User: The surface this nanobody covers on CutA1, a divalent ion tolerance protein, spans strands, loops and parts of helices, mixing aromatic side chains with glutamates.

Target: MEFYVVLITAPDEQSAREIAMKLVEEDLAKCVNIVKNITSIFTWEGKIETAPEALMIAKTRKDKFQSLMQRVKELHSYTVAEVIALPIVEGSEAYLSWLRS

Starting nanobody: EVQLVESGGGLVQPGGSLTLSCAASGFTISKLVMAWYRQAPGKKRELVAGIISNGRTEYMDSVKGRFTISRDNAKNSVYLQMNSLRAEDTAVYYCATAEYPKGYPFREERLKLWGQGTLVTVSS

The predicted pose of the binder on its target:
Amino acid sequence: MEFYVVLITAPDEQSAREIAMKLVEEDLAKCVNIVKNITSIFTWEGKIETAPEALMIAKTRKDKFQSLMQRVKELHSYTVAEVIALPIVEGSEAYLSWLRS
Amino acid sequence: EVQLVESGGGLVQPGGSLTLSCAASGFTISKLVMAWYRQAPGKKRELVAGIISNGRTEYMDSVKGRFTISRDNAKNSVYLQMNSLRAEDTAVYYCATAEYPKGYPFREERLKLWGQGTLVTVSS
Repeated sequence: MEFYVVLITAPDEQSAREIAMKLVEEDLAKCVNIVKNITSIFTWEGKIETAPEALMIAKTRKDKFQSLMQRVKELHSYTVAEVIALPIVEGSEAYLSWLRS
Repeated sequence: EVQLVESGGGLVQPGGSLTLSCAASGFTISKLVMAWYRQAPGKKRELVAGIISNGRTEYMDSVKGRFTISRDNAKNSVYLQMNSLRAEDTAVYYCATAEYPKGYPFREERLKLWGQGTLVTVSS
């Protein structure tokens, strides 16, 4: 019934592809879009740093989110993986029906 | 007390082999970047090999095919197998670690904890 868009960052496109493939193969996400060449600006240990990354946009059911997050944690190389969810408040009926299946 | 302790250095003939060990105490290495650096007299310290939590590795060009980095999370240790040693490999070898927040994993400036070093001498 409820669906999430899940945002996940990775060091590069190859890393993102490997994680995304596992999530789709294991039915933890129905679809993962990969946006290449993002620029991340962040604070680490009191310093502002910049890193090139890739962004994954996963679409899944809310009831799969905890399993998805755990799987990303296992697959990810970062000490603390960035995995955050936003609710899908509306969508086309055909698309939401597909996410539900 | 958190520390990294290197061991396994010594004197070896050209063409020989050594295994360096780096044992971590006071913390767990399983999610950390682990790296070996070396510094020869009069030279800048340079990355030799690195490994991250998912097993991906990086090697400096001159050691590819001769050196292998590995990790053993159960023993909380990292190893550097050095084969086909050459005189140019003579250096003090350091084990170092950092958290891996984002991007390229082997940035020397992020390495927070360093071992004391172990000397490797390759001499005929």

Expert: All structures and binding effects here are predictions, not measurements, and may be mistaken. Numbering runs sequentially along each chain, not by an antibody scheme. Each round modifies the template, the best design so far.

User: Binder Glu99 rests against target Trp44 and Thr79, Gly103's backbone hydrogen-bonds to target Tyr78, and Arg110 pairs with target Glu49. How's binding affected by serine, arginine and histidine in their respective places?

Expert: Negatively, by prediction. The variant can't be placed reliably. Losing the salt bridge may matter, but no substitution is isolated.

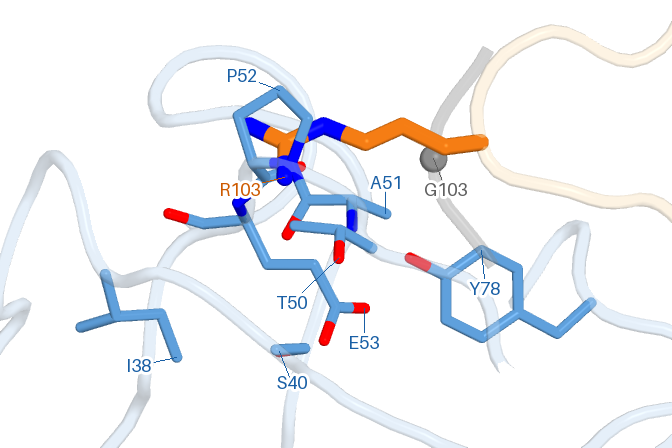
Arginine (orange) in place of Gly103 (gray), overlaid on the template's pose near target Glu53 and Tyr78 (blue). Dashes in these pictures mark polar contacts in a single prediction; only those that persist from model to model count as bonds in the text.

User: Binder Lys102 lies against target Phe42 and Tyr78 and forms salt bridges with target Glu53 and Glu82. Would you expect phenylalanine in its place to destabilise the complex?

Expert: Yes, the complex is likely destabilised. No dependable pose emerges, but those glutamates presumably need a positive partner.

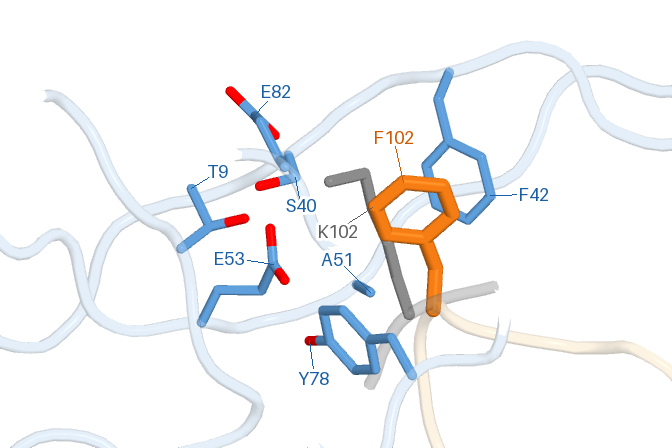
Phenylalanine in place of Lys102, overlaid on the template's pose near target Glu53 and Glu82.

User: Binder Arg56 bonds to target Ser15 and Glu18, Tyr100 lies along target Ser77 to Thr79, and Arg107 grazes target Glu49 and Thr50. Rank valine, phenylalanine and alanine in their respective places against the template.

Expert: The template is predicted to bind more strongly. The variant's placement is uncertain, leaving the cause open.

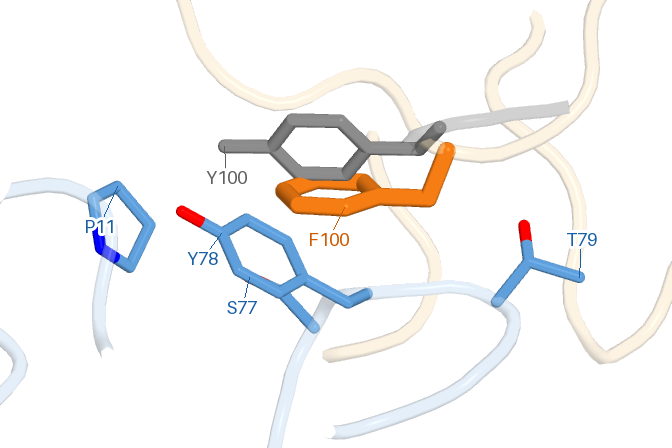
Phenylalanine in place of Tyr100, overlaid on the template's pose near target Ser77 and Tyr78.

User: Is histidine in place of Arg56, the partner of target Ser15 and Glu18, predicted to be an improvement?

Expert: No, roughly equal, so the template stays. Histidine makes no lasting contact, suggesting that arginine's hydrogen bond and salt bridge add little.

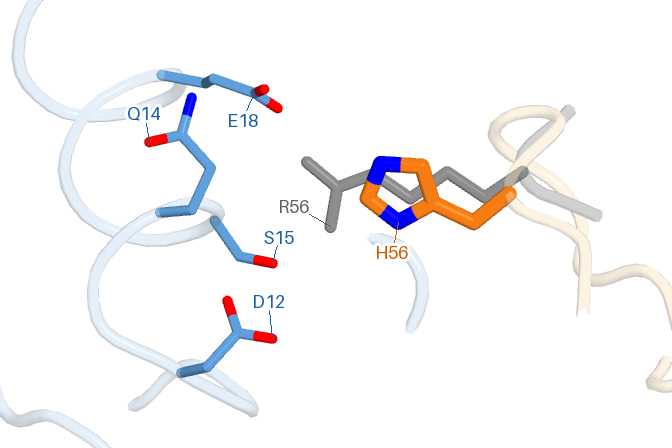
Histidine in place of Arg56, near target Ser15 and Glu18.

User: How's binding affected by histidine in place of Leu32, phenylalanine in place of Pro101 and lysine in place of Arg107? The proline, in CDR3, sits on target Phe42 and Trp44; the leucine brushes target Thr79, and the arginine target Glu49 and Thr50.

Expert: Positively, by prediction, and this becomes the template. Binder Phe101 meets the same aromatic pair, while His32 and Lys107 make no steady contact. A broader ring plausibly packs better, though the three substitutions aren't separated.

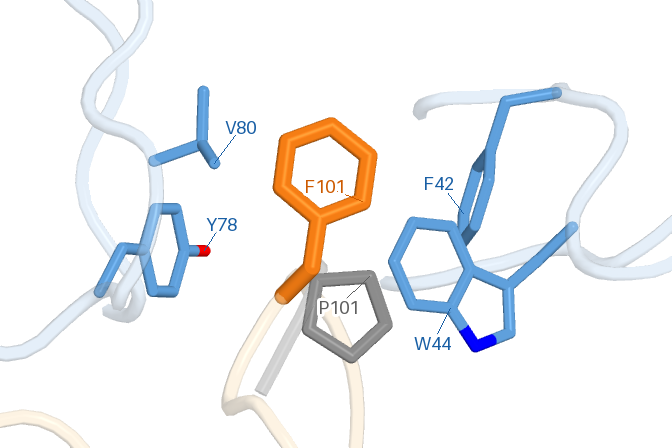
Phenylalanine in place of Pro101, near target Phe42 and Trp44.

User: Would you expect lysine in place of Arg56 and proline in place of Gly103 to destabilise the complex? Here the arginine touches target Gln14, Ser15 and Glu18, and the glycine grazes target Ala51.

Expert: Yes, it is likely destabilised severely, with no trustworthy pose. Since position 56 tolerates histidine, suspicion falls on proline restricting the CDR3 backbone.

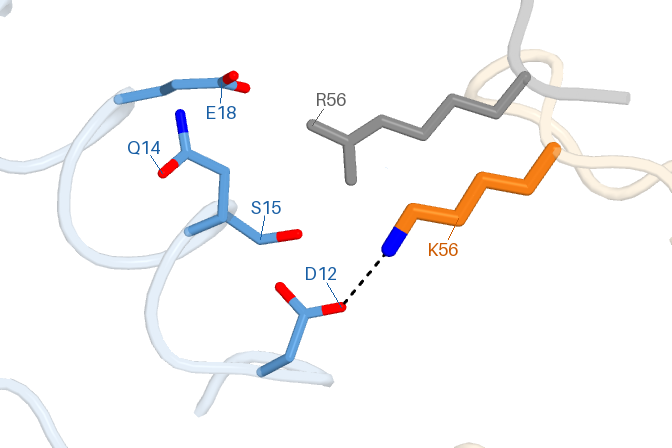
Lysine in place of Arg56, near target Gln14, Ser15 and Glu18.

User: Rank leucine in place of Gly103, which skims target Ala51, against the template.

Expert: They look equivalent in predicted binding, so glycine stays. The leucine reaches target Phe42 and Glu49, and binder Phe101 gains target Tyr78, but binder Lys31 loses a hydrogen bond to target Glu74. These may cancel.

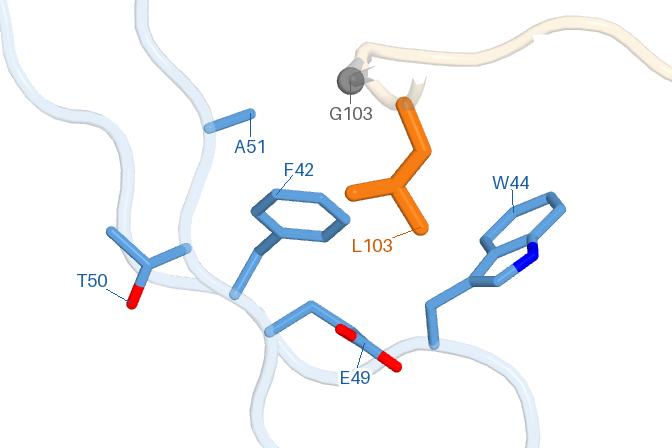
Leucine in place of Gly103, near target Phe42 and Glu49.

User: Binder His32 has no steady partner, Phe101 covers target Phe42 and Trp44, and Gly103 brushes target Ala51. Are glutamine, aspartate and arginine in their respective places predicted to be an improvement?

Expert: No, a large step backward. The contacts are unresolved, but putting charges against an aromatic patch probably costs both packing and hydration.

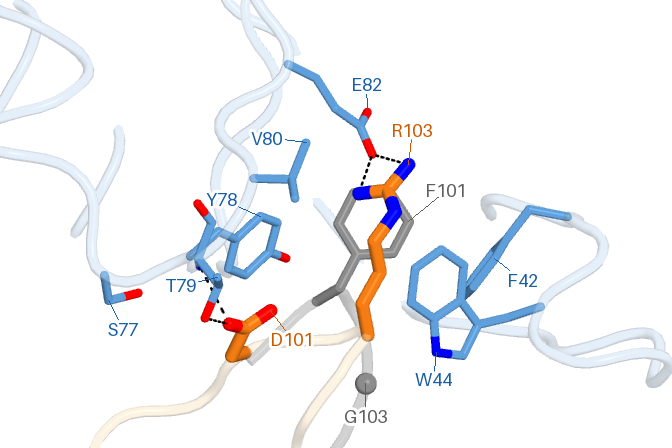
Aspartate in place of Phe101 and arginine in place of Gly103, near target Phe42 and Trp44.

User: How's binding affected by glycine in place of Tyr100 and valine in place of Gly103? The tyrosine leans on target Ser77 and Tyr78, its backbone hydrogen-bonded to target Thr79; Gly103 just reaches target Ala51.

Expert: Very negatively, in the prediction, and no clear pose appears. Removing the ring may cost packing and loosen that backbone, though branched valine could also strain the loop.

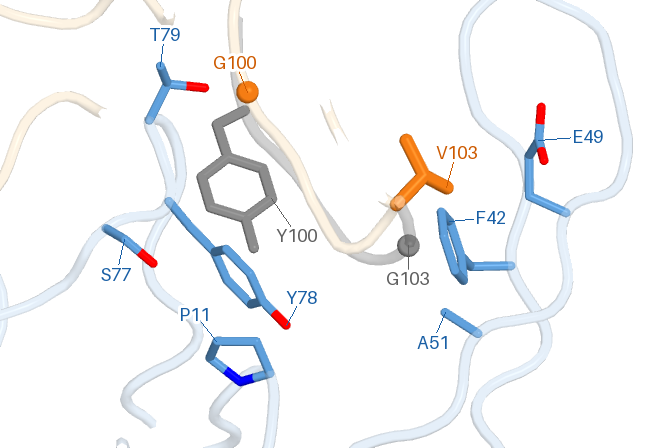
Glycine in place of Tyr100 and valine in place of Gly103, near target Phe42, Tyr78 and Thr79.

User: Binder Lys31, in CDR1, hydrogen-bonds to the target backbone at Lys73, Glu74 and His76 and contacts target Thr79. Would arginine in its place, with isoleucine in place of Phe101 on target Phe42 and Trp44, destabilise the complex?

Expert: Yes, likely by a lot. Without a reliable structure, one guess is that isoleucine fits the aromatic patch less well than a flat ring.

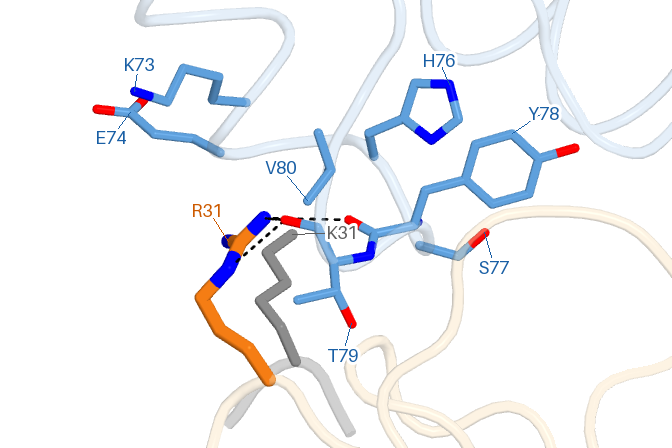
Arginine in place of Lys31, near target Lys73, Glu74 and His76.

User: Rank leucine in place of that same backbone-binding Lys31, plus methionine in place of Gly103 beside target Ala51, against the template.

Expert: The template is expected to bind more strongly. Methionine reaches target Phe42, Trp44 and Glu49, and binder Ile52 gains packing on target Ser77, but leucine keeps only its backbone bond to target Thr79. The lost side-chain hydrogen bonds may outweigh the added packing.

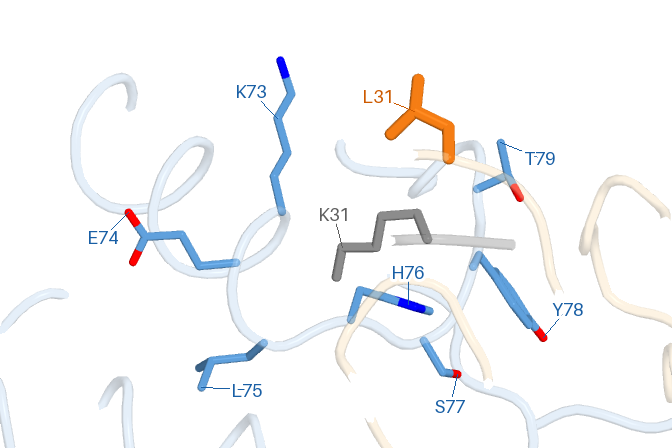
Leucine in place of Lys31, near target Lys73 and Thr79.

User: Binder Glu99 now rests on target Thr79, and Gly103 still grazes target Ala51. Are phenylalanine and leucine in their respective places predicted to be an improvement?

Expert: Yes, an improvement, and both carry forward. Phenylalanine lies on target Thr79, and leucine on target Phe42, Trp44 and Glu49. Binder Lys31 loses target Glu74, and binder Phe101 loses target Phe42. Since the leucine alone is neutral, phenylalanine seems to make the difference, perhaps jointly with it, by replacing a charge near an acidic surface with nonpolar bulk.

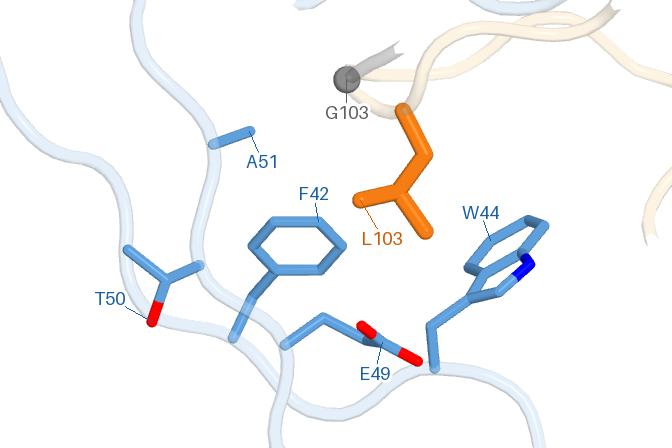
Leucine in place of Gly103, near target Phe42, Trp44 and Glu49.

User: How's binding affected by tyrosines in place of Phe101, now on target Trp44 and Tyr78, and Leu103, on target Phe42, Trp44 and Glu49?

Expert: Very negatively, as modelled. Binder Tyr101 keeps its partners and adds target Phe42. Binder Tyr103 touches and hydrogen-bonds to target Trp44 but loses the rest. The patch may accommodate hydroxyls or extra bulk poorly.

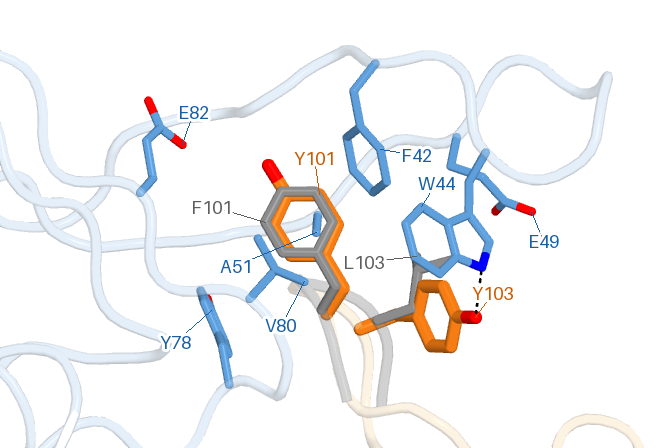
Tyrosines in place of Phe101 and Leu103, near target Phe42, Trp44 and Tyr78.

User: Would you expect valine in place of Ile52, a CDR2 residue in faint contact with target Ser77, to destabilise the complex?

Expert: No, the complex is likely stabilised, making this the template. Valine settles against target Ser77, while binder Asn54 gains a hydrogen bond to target Leu75's backbone and packing on target His76. The smaller side chain may let CDR2 sit closer.

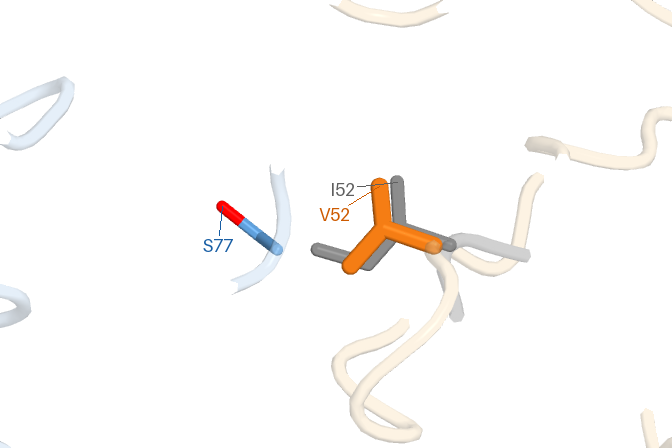
Valine in place of Ile52, near target Ser77.

User: Binder Lys31 now holds target Thr79 through its backbone alone. Rank arginine in its place against the template.

Expert: Neither is predicted to bind more strongly, so lysine stays. Arginine adds hydrogen bonds to the target backbone at Lys73 and Tyr78, which perhaps only replace bonds to water.

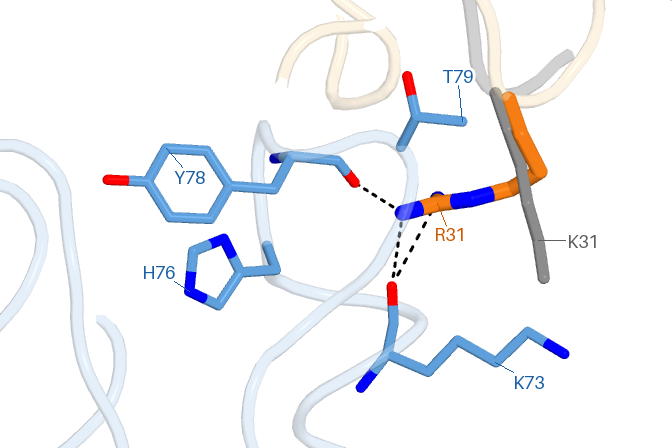
Arginine in place of Lys31, near target Lys73 and Tyr78.

User: Are leucine in place of His32 and glycine in place of Ala98 predicted to be an improvement? Both old residues lightly touch target Thr79.

Expert: Yes, an improvement, and the template takes both, restoring the original leucine. Each still only brushes target Thr79, so the contacts don't explain the gain.

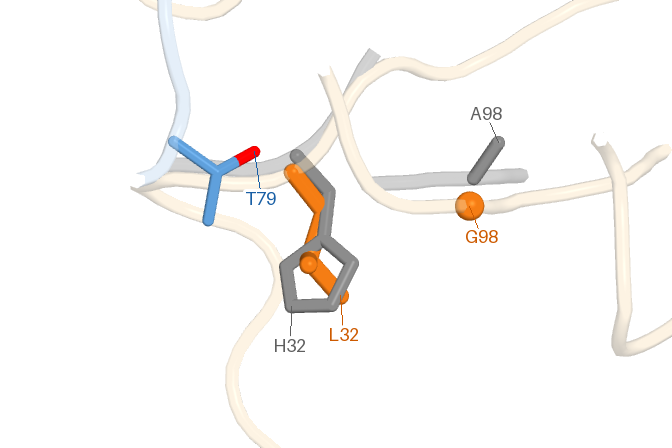
Leucine in place of His32 and glycine in place of Ala98, near target Thr79.

User: How's binding affected by threonines in place of Phe99 and Lys102? The ring sits on target Thr79; the lysine engages target Thr9, Phe42, Glu53, Tyr78 and Glu82.

Expert: Very negatively, by prediction, with no convincing pose. Lost salt bridges would fit the result for phenylalanine at 102, though removing binder Phe99 may contribute.

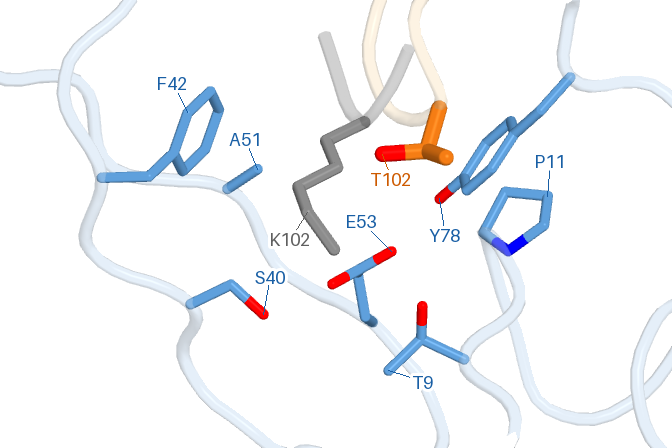
Threonine in place of Lys102, overlaid on the template's pose near target Thr9 and Glu53.

User: Would histidine in place of Lys31 and asparagine in place of Phe99 destabilise the complex? Both old residues contact target Thr79, and the lysine again bonds to target Lys73's backbone.

Expert: Yes, it is likely destabilised. Both keep target Thr79, but the bond to target Lys73 disappears. Binder Phe101 gains target Phe42, while binder Leu103 loses target Trp44. Shorter reach at 31 or less nonpolar surface at 99 could be responsible.

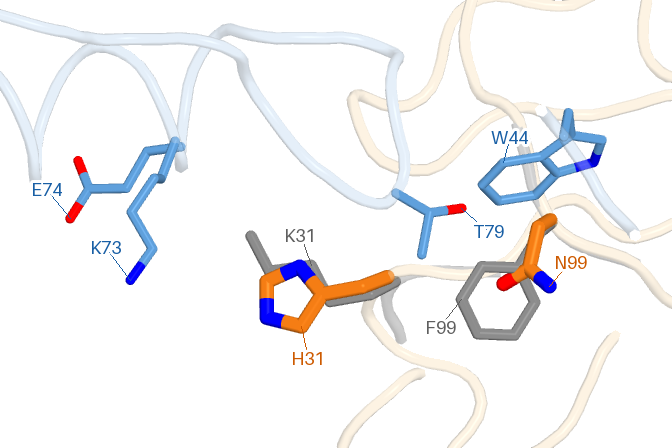
Histidine in place of Lys31 and asparagine in place of Phe99, near target Trp44, Lys73 and Thr79.

User: Which design comes out best?

Expert: This one: EVQLVESGGGLVQPGGSLTLSCAASGFTISKLVMAWYRQAPGKKRELVAGIVSNGRTEYMDSVKGRFTISRDNAKNSVYLQMNSLRAEDTAVYYCATGFYFKLYPFKEERLKLWGQGTLVTVSS

It differs from the start by Val52, Gly98, Phe99, Phe101, Leu103 and Lys107, and is predicted to bind far better, with a confidently modelled interface.

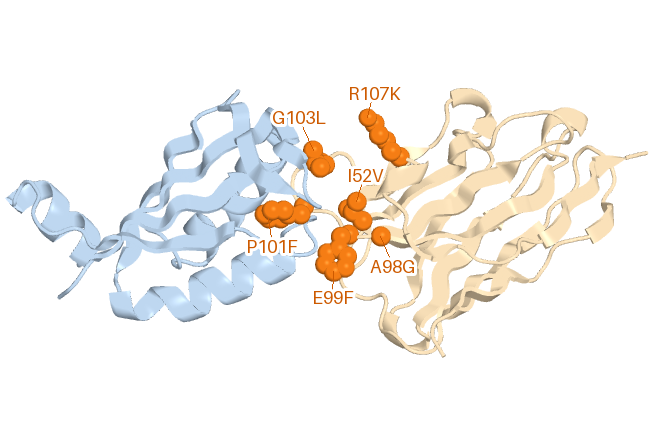
The final complex, with the target pale blue, the binder pale orange and side chains differing from the start as orange spheres.

User: What does this target want from a binder?

Expert: The predictions favor a CDR3 with a positive charge amid hydrophobic packing. Binder Lys102 pairs with target Glu53 and Glu82, and binder Tyr100 lies along target Ser77 to Thr79. Nonpolar Phe99, Phe101 and Leu103 together cover target Thr79, Val80, Phe42 and Trp44.

Elsewhere on the binder, they favor a small valine at 52 and a long hydrogen-bond donor, lysine or arginine, at 31. The salt bridge from 56 appears dispensable.

They disfavor replacing Lys102. Judging only from combined substitutions, they also disfavor glycine at 100, aspartate or isoleucine at 101, proline or arginine at 103, and paired tyrosines at 101 and 103.